# Two-helix minibinder against a PEP-CTERM protein-sorting domain-containing protein

An aspartate stands out at this site: a negative charge on a strand, in a surface built mostly of small, neutral and aromatic residues. It belongs to a bacterial PEP-CTERM protein-sorting domain-containing protein, the target here. The binder is a 68-residue minibinder that presents two helices. Every structure and every binding outcome below is computed by a structure prediction model; none is measured.

Target sequence: MRPFKLLAIGALGFCLAGWARAFPAIYHVNVDTSSLSGSAGALDFNFNPGPLTAQAAMLQIQNFSSDGTPSSAPVISGDVSGGPLPATLTFDNGGGFNDYFNGFAFGTALSFDVTLFGPALQAPDGVATSGSTFAFSLFSDAAGTHPALTSNTAAGFAYTVDVNLDGSTTATSFLLAPVPLPEPGSPALMGAGLAILLLSRRRRSQGAAAPALAWRGR

Starting binder sequence: MSEEERALRRRLEELERRIERLEAEAEATGSEEDWRAWSLAVAMYDGVDYRLDVAIREREERERRRRR

Here is the predicted structure of the unmutated complex.
């Protein structure tokens, strides 16, 4: 997204007018899983900070509903509590890796709500340098190695919600479901006081690659 | 090594190459969008790696029970 550079709308979007509270952000996700029906696969949910400094944020998966069922004990890492599905899952971005993975016997559909809240949304601090991202994946195999129902097979996730530095959220769907976007009630507009100075991100940074967590020996 | 473990290892190799490309792109541009793409790939990698660890531990446990 590069409209910031155009400044053609430069007077716009400038105001998260006084850090207005734009929460909770709620997204409704509905997935047609009929092409996987009767097969044993998996679901994955994660909510992780970006590579630099992120402000605290929280996320819940609520109202999980499906005619499919969990097929194994979940595999959980990091700051994840609640569950197991269909009970509410709660994440925060305090850990570097926060993940809930569950084998799943698919039915014809599944749905859930993603609720985002906490300081990063309610009171952006102006000093964080990374947001955080929720990612949801489906897999056609129980081990979770073959992404399913996604147009983004290389990356593997099917649905994401970014928490931006200004406290707004951006949902992106790669789902191959019949609905073009999950839930038209996307709260991105409600949190859109897109006034944060993200342009500083485009300048030559202080030369720092993201060293926050050198990946595997970097 | 089980079939599951081999599949997980192959997936890790794919993700490692993707992470290397994304990192190079993010370093070249410095953009938040590119670093976010990198972070997502790392999260996917970490998930697969953790599941591989679980798979290995479960196989070793089964082997211990069989030796009894």
């Amino acid at each position: 997204m590069r409209p910031f550079k155009l400044l053609a709308i430069g007077a716009l979007g400038f105001c998260l007018a006084g850090w207005a509270r734009a929460f909770p952000a709620i997204y409704h996700v509905n997935v047609d899983t009929s092409s996987l029906s009767g097969s044993a696969g998996a679901l994955d949910f994660n909510f992780n900070p970006g590579p630099l400094t992120a402000q605290a944020a929280m996320l819940q998966i609520q109202n999980f509903s499906s005619d499919g069922t969990p097929s194994s004990a979940p595999v959980i890492s990091g700051d994840v509590s609640g569950g197991p599905l269909p009970a509410t899952l709660t994440f925060d971005n305090g850990g570097g890796f926060n993940d809930y993975f569950n084998g799943f016997a698919f039915g014809t559909a599944l749905s859930f709500d993603v609720t985002l809240f906490g300081p990063a949304l309610q009171a952006p601090d102006g000093v964080a340098t990374s947001g955080s991202t929720f990612a949801f994946s489906l897999f056609s195999d129980a081990a979770g190695t073959h992404p399913a129902l996604t147009s983004n097979t290389a990356a593997g996730f099917a649905y994401t919600v970014d928490v931006n530095l200004d406290g707004s959220t951006t949902a992106t769907s790669f789902l191959l479901a019949p609905v073009p976007l999950p839930e038209p009630g996307s709260p991105a507009l409600m949190g859109a006081g897109l006034a944060i100075l993200l342009l500083s991100r485009r300048r030559r940074s202080q030369g720092a690659a993201a060293p926050a967590l050198a990946w595997r020996g970097r | 090594m089980s079939e599951e473990e081999r599949a997980l290892r192959r997936r890790l190799e794919e993700l490692e190459r993707r992470i290397e490309r994304l990192e190079a792109e993010a370093e070249a541009t410095g953009s938040e969008e590119d670093w976010r793409a990198w972070s997502l790939a790392v999260a996917m990698y970490d998930g697969v790696d953790y599941r591989l660890d679980v798979a290995i531990r479960e196989r070793e446990e089964r082997e211990r029970r069989r030796r009894r």

The aspartate is the target's Asp162, and the starting binder meets it with Arg36 on helix 2 in a modelled salt bridge. Nearby, binder Leu40 and Met44 lie against target Phe157, and binder Arg51 reaches the loop at Ala143 and Gly144. Helix 1 covers the neighboring loops with Leu8, Arg11 and Arg18. This design is the first parent.

## Mutant 1: Glu4Asp, Arg11Gln and Arg51Tyr

Should Glu4Asp, Arg11Gln and Arg51Tyr be adopted together, the target is predicted to be held much more weakly. The parent stays. In it, Glu4 touches target Ala143, Arg11 touches Thr145, and Arg51, far along helix 2, lies on Phe101 and hydrogen-bonds to the backbone of Ala143 and Gly144. The mutant has no reliably modelled pose. Tyrosine lacks arginine's charge, which may matter, but the three replacements cannot be separated.

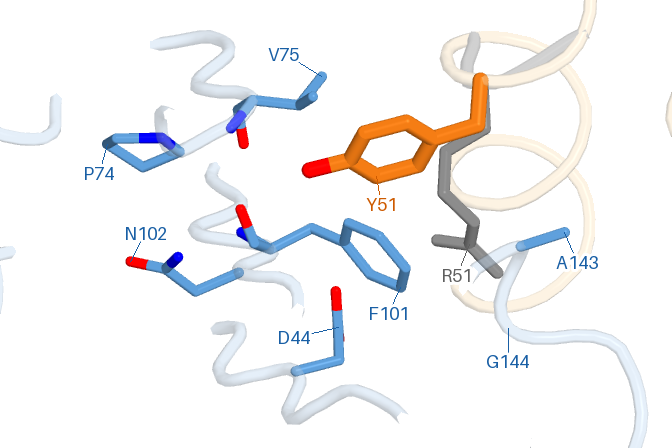
Arg51Tyr laid onto the parent's pose, with the old side chain gray, the new one orange and target residues, including Phe101, Ala143 and Gly144, blue. Only one of the repeated predictions is pictured each time, with dashes for its possible hydrogen bonds; some don't hold up in repeat predictions, and the text doesn't count them.

## Mutant 2: Asp46Val

The Asp46Val mutant is scored against the parent, and its predicted binding is judged much worse. The parent is kept. Asp46, midway along helix 2, rests against target Phe97; with valine, the model finds no dependable arrangement. The replacement swaps a charged side chain for a greasy one, a plausible cause, although a contact with Phe97 alone does not show why charge would matter.

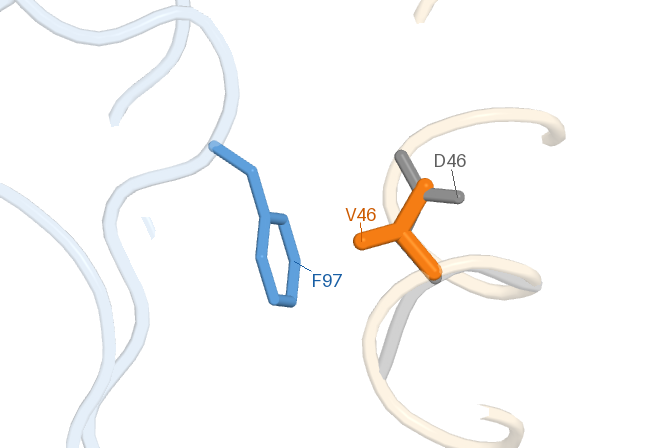
Asp46Val laid onto the parent's pose, beside target Phe97.

## Mutant 3: Asp46Glu

Our calculations indicate that Asp46Glu is roughly neutral toward complex formation with the target. The parent remains in place. Glu46 still lies against target Phe97, though the binder as a whole shifts somewhat. Glutamate is longer than aspartate but keeps the negative charge, so the pair of results at this position suggests that acidity matters more than exact length.

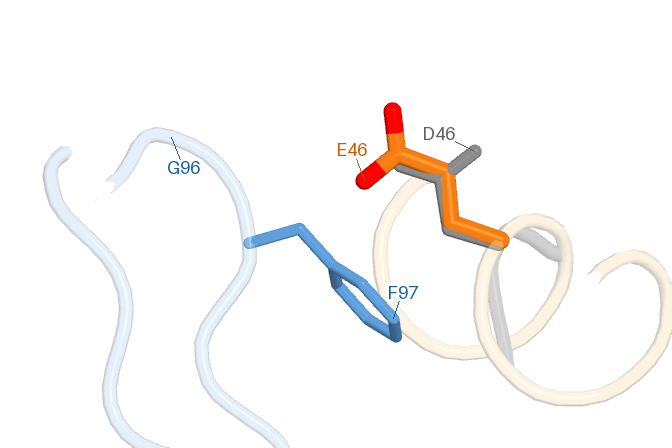
Asp46Glu, with target Gly96 and Phe97.

## Mutant 4: Leu8Glu

Relative to the parent, Leu8Glu makes the binder a much poorer predicted binder of the target. The replacement is dropped. Leu8, on the first turns of helix 1, covers target Ala143 and Thr145. Glu8 keeps no lasting contact, and the binder is modelled in a different position. A charged side chain is probably a poor substitute for a greasy one here.

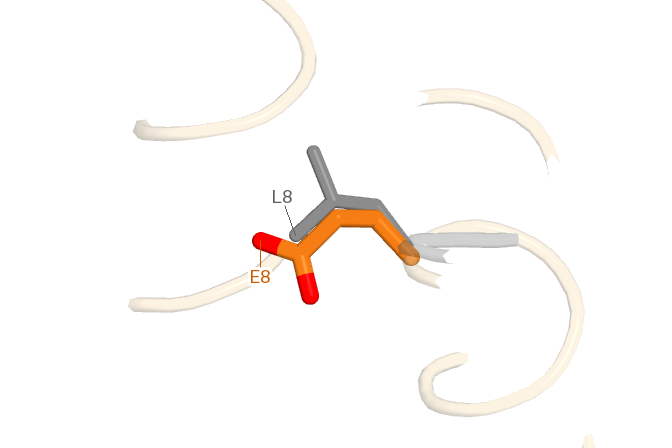
Leu8Glu, with the old binder laid onto the new pose; no target residue is close enough to be drawn.

## Mutant 5: Ala7Thr, Glu27Ile and Met44Tyr

Should Ala7Thr, Glu27Ile and Met44Tyr be adopted together, the target is expected to be held much more weakly. The parent stands. Ala7 only grazes target Thr145, and Glu27, late in helix 1, has no stable contact. Met44, on helix 2, sits among Phe139, Gly156 and Phe157. No trustworthy pose emerges for the mutant. Tyrosine's rigid ring may fit worse than flexible methionine, but the other replacements could share the blame.

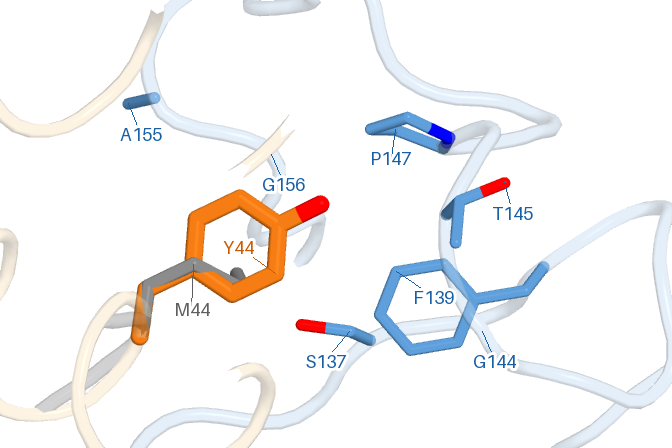
Met44Tyr laid onto the parent's pose, near target Phe139, Gly156 and Phe157.

## Mutant 6: Arg51Lys

The Arg51Lys mutant is scored against the parent, and its predicted binding is judged much worse. The parent is unchanged. Arg51 contacts target Phe101 and hydrogen-bonds to the backbone of Ala143 and Gly144; with lysine, the model gives no pose worth reading. Lysine keeps the positive charge but offers fewer hydrogen-bonding groups, so charge alone appears insufficient.

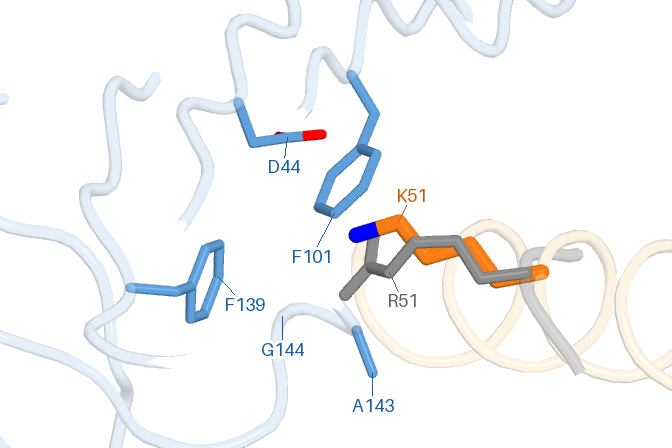
Arg51Lys laid onto the parent's pose, near target Asp44, Phe101, Ala143 and Gly144.

## Mutant 7: Leu8Val

Our calculations indicate that Leu8Val strongly disfavors complex formation with the target. Leucine is retained in the parent. It covers target Ala143 and Thr145 from helix 1, whereas the valine mutant yields no settled complex. Valine is still greasy but shorter, so reach probably counts here as well as greasiness.

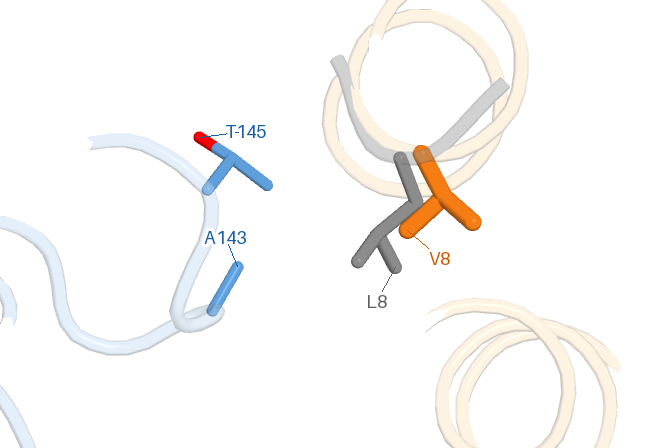
Leu8Val laid onto the parent's pose, beside target Ala143 and Thr145.

## Mutant 8: Glu23Met, Glu32Gln and Tyr50Phe

Relative to the parent, Glu23Met, Glu32Gln and Tyr50Phe together make the binder a roughly equivalent predicted binder of the target. None is carried forward. Residue 23, on helix 1, is without a stable contact before and after. Glu32, at the start of helix 2, loses its loose touch on Thr129, Ser130 and Gly131. Farther along, Tyr50 lies on Val75 and Ser77, and Phe50 adds Ile76 and Phe97. As the pose shifts, Arg11 and Arg18 gain backbone hydrogen bonds while Arg36 and Leu40 lose contacts. These gains and losses may offset one another.

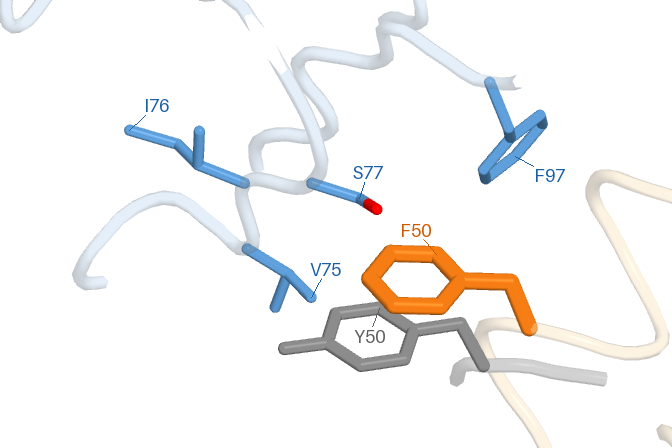
Tyr50Phe, with target Val75, Ile76, Ser77 and Phe97.

## Mutant 9: Trp38Ile

Should Trp38Ile be adopted, the target is predicted to be held much more weakly. Tryptophan stays in the parent. Trp38, in the first half of helix 2, spreads over target Pro51 and Trp215, and its loss leaves the model without a convincing pose. Isoleucine is greasy too, but it is smaller and has no aromatic ring, which probably leaves this surface poorly covered.

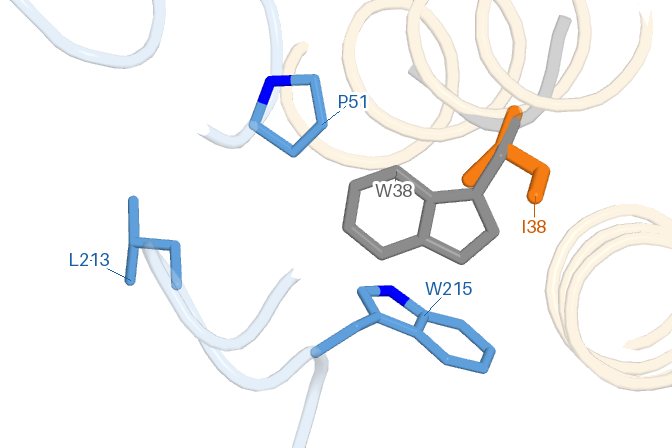
Trp38Ile laid onto the parent's pose, near target Pro51, Leu213 and Trp215.

## Mutant 10: Glu32Gln

The Glu32Gln mutant is scored against the parent, and its predicted binding is judged about equivalent. The parent keeps glutamate. At the start of helix 2, Glu32 lightly touches target Thr129, Ser130 and Gly131; Gln32 makes similarly light contact with Gly131 and Leu165. Removing the charge costs little, probably because neither side chain is firmly engaged.

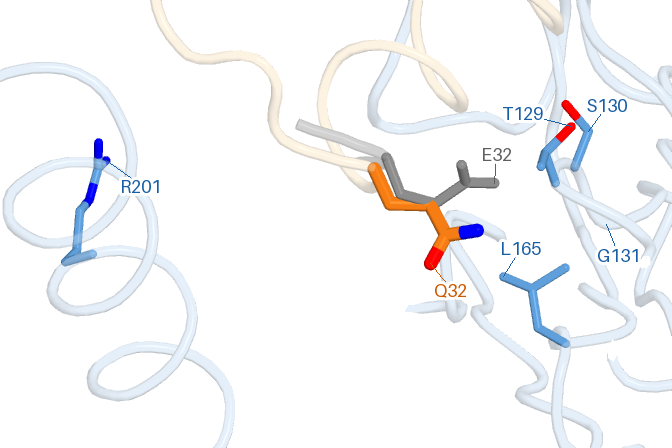
Glu32Gln, with target Thr129, Ser130, Gly131, Leu165 and Arg201.

## Mutant 11: Arg11Glu, Glu16Lys and Arg18Asp

Our calculations indicate that Arg11Glu, Glu16Lys and Arg18Asp together strongly disfavor complex formation with the target. The parent is untouched. All three sit on helix 1, where Arg11 meets target Thr145, Glu16 meets Trp215, and Arg18 meets Ala154 and Ala155. The mutant has no pose firm enough to interpret. Every charge is reversed, which may be the trouble, but no single replacement can be singled out.

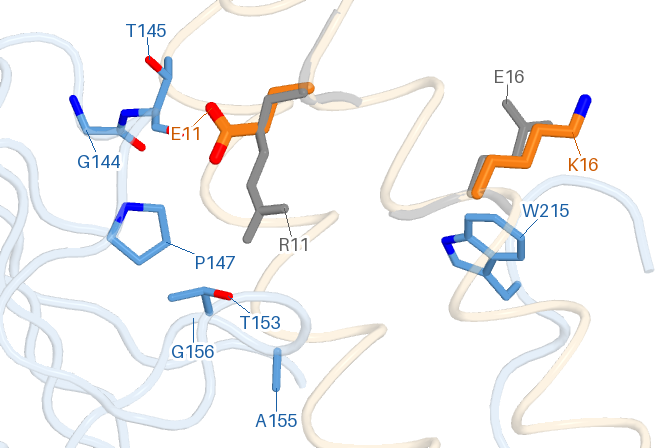
Arg11Glu and Glu16Lys laid onto the parent's pose, near target Thr145, Pro147 and Trp215.

## Mutant 12: Tyr45Pro

Relative to the parent, Tyr45Pro makes the binder a much poorer predicted binder of the target. It is not adopted. Tyr45, inside helix 2, merely brushes target Trp215, so the lost contact is small. The likelier cause is the helix itself: proline disrupts helices, and this one carries much of the interface. No credible pose is returned.

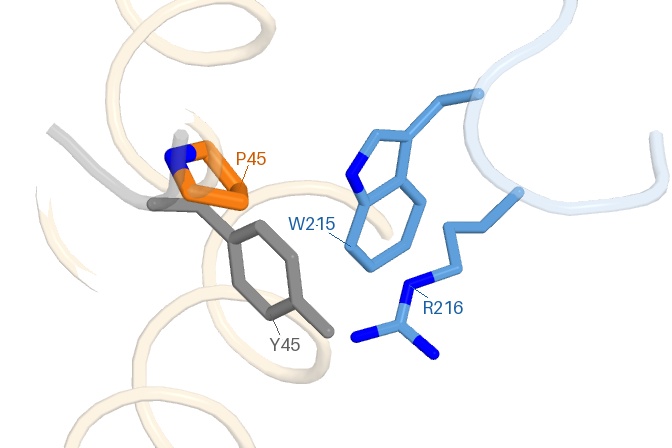
Tyr45Pro laid onto the parent's pose, near target Trp215 and Arg216.

## Mutant 13: Gly47Ala

Should Gly47Ala be adopted, the target is predicted to be held more tightly. Ala47 is carried forward, and this mutant becomes the parent. Gly47, on helix 2, is only marginally in touch with target Phe97; Ala47 rests firmly against it. The added methyl group plausibly accounts for that contact. The pose also shifts: Arg11 gains Pro147 and a hydrogen bond to the backbone of Ala155, and Arg18 gains one to the backbone of Thr153, while Glu4 and Leu8 leave Ala143.

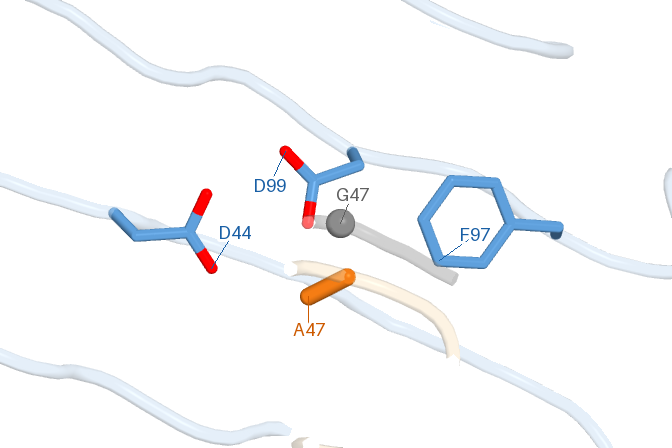
Gly47Ala, with target Asp44, Phe97 and Asp99.

## Mutant 14: Arg18Leu, Arg36Glu and Ala43Ser

The Arg18Leu, Arg36Glu and Ala43Ser mutant is scored against the new parent, and its predicted binding is judged about equivalent. None is carried forward. On helix 1, Leu18 gives up Arg18's backbone hydrogen bonds but covers target Ala154 and Ala155. On helix 2, Arg36 loses its salt bridge with Asp162, and Glu36 places like charge near it. Residue 43 stays on Phe157. A penalty would be expected at position 36; new contacts from Trp35 and Trp38 may compensate, but the contacts do not settle it.

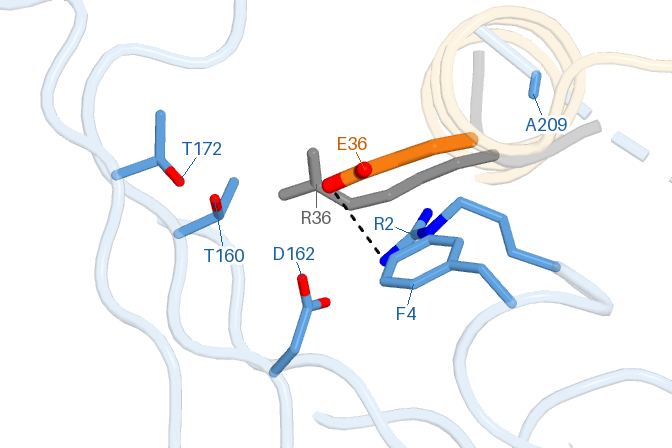
Arg36Glu, with target Thr160, Asp162 and nearby residues including Arg2 and Phe4.

## Mutant 15: Arg18Leu, Leu40Ala and Tyr50Val

Our calculations indicate that Arg18Leu, Leu40Ala and Tyr50Val together favor complex formation with the target more than the parent does. All three are carried forward. Leu18 again covers target Ala154 and Ala155. Ala40, on helix 2, keeps Phe157 and adds Thr133. Val50 keeps Phe97 but loses Ser77 and the hydrogen bond to the backbone of Ile76. Elsewhere, Glu4 regains Ala143 and Ala7 meets Thr145, while Met44 leaves Phe139. Smaller side chains may allow a closer fit, but no replacement can be credited alone.

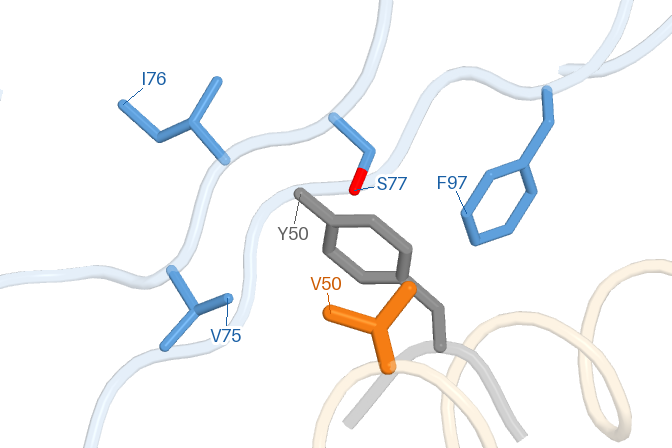
Tyr50Val, with target Val75, Ile76, Ser77 and Phe97.

## The final design

The last mutant is the overall best. It differs from the starting binder by Arg18Leu, Leu40Ala, Gly47Ala and Tyr50Val, and is predicted to bind far better.

Final binder sequence: MSEEERALRRRLEELERLIERLEAEAEATGSEEDWRAWSAAVAMYDAVDVRLDVAIREREERERRRRR

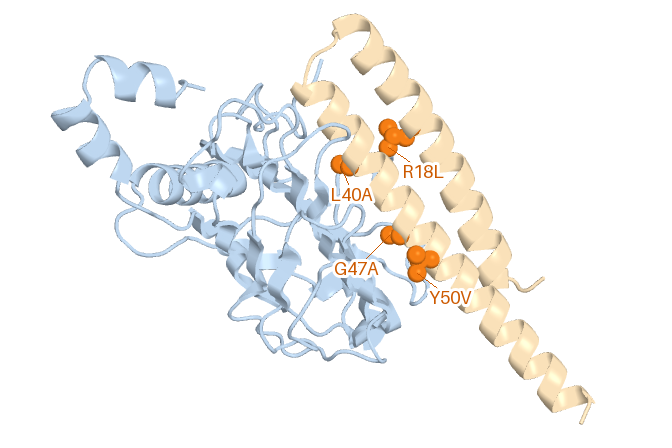
The whole final complex, with the target pale blue, the binder pale orange and the side chains that differ from the start shown as orange spheres.

## What this target wants from a binder

The predictions favor a helix 2 that carries most of the interface. Position 51 wants arginine: lysine alone is much worse, and in the final model Arg51 bonds to the backbone of target Ala143 and Gly144 and pairs with Asp44. Position 38 favors tryptophan over isoleucine, against Pro51. Position 46 favors an acid, and position 47 favors alanine over glycine, both beside Phe97. Proline inside this helix is best avoided.

On helix 1, position 8 wants leucine, since both shorter valine and charged glutamate fare much worse. Leucine at position 18 suits Ala154 and Ala155, though it was tried only alongside other replacements.

Some positions leave doubt. Arg36 pairs well with Asp162, yet glutamate there was tolerated in a combined mutant, so the salt bridge is attractive rather than proven essential. Position 50 accepts phenylalanine or valine in combinations, and position 32 tolerates glutamine. Tyrosine at 44 and reversed charges at 11, 16 and 18 appear only in failed combinations: reasons for caution, not firm rules.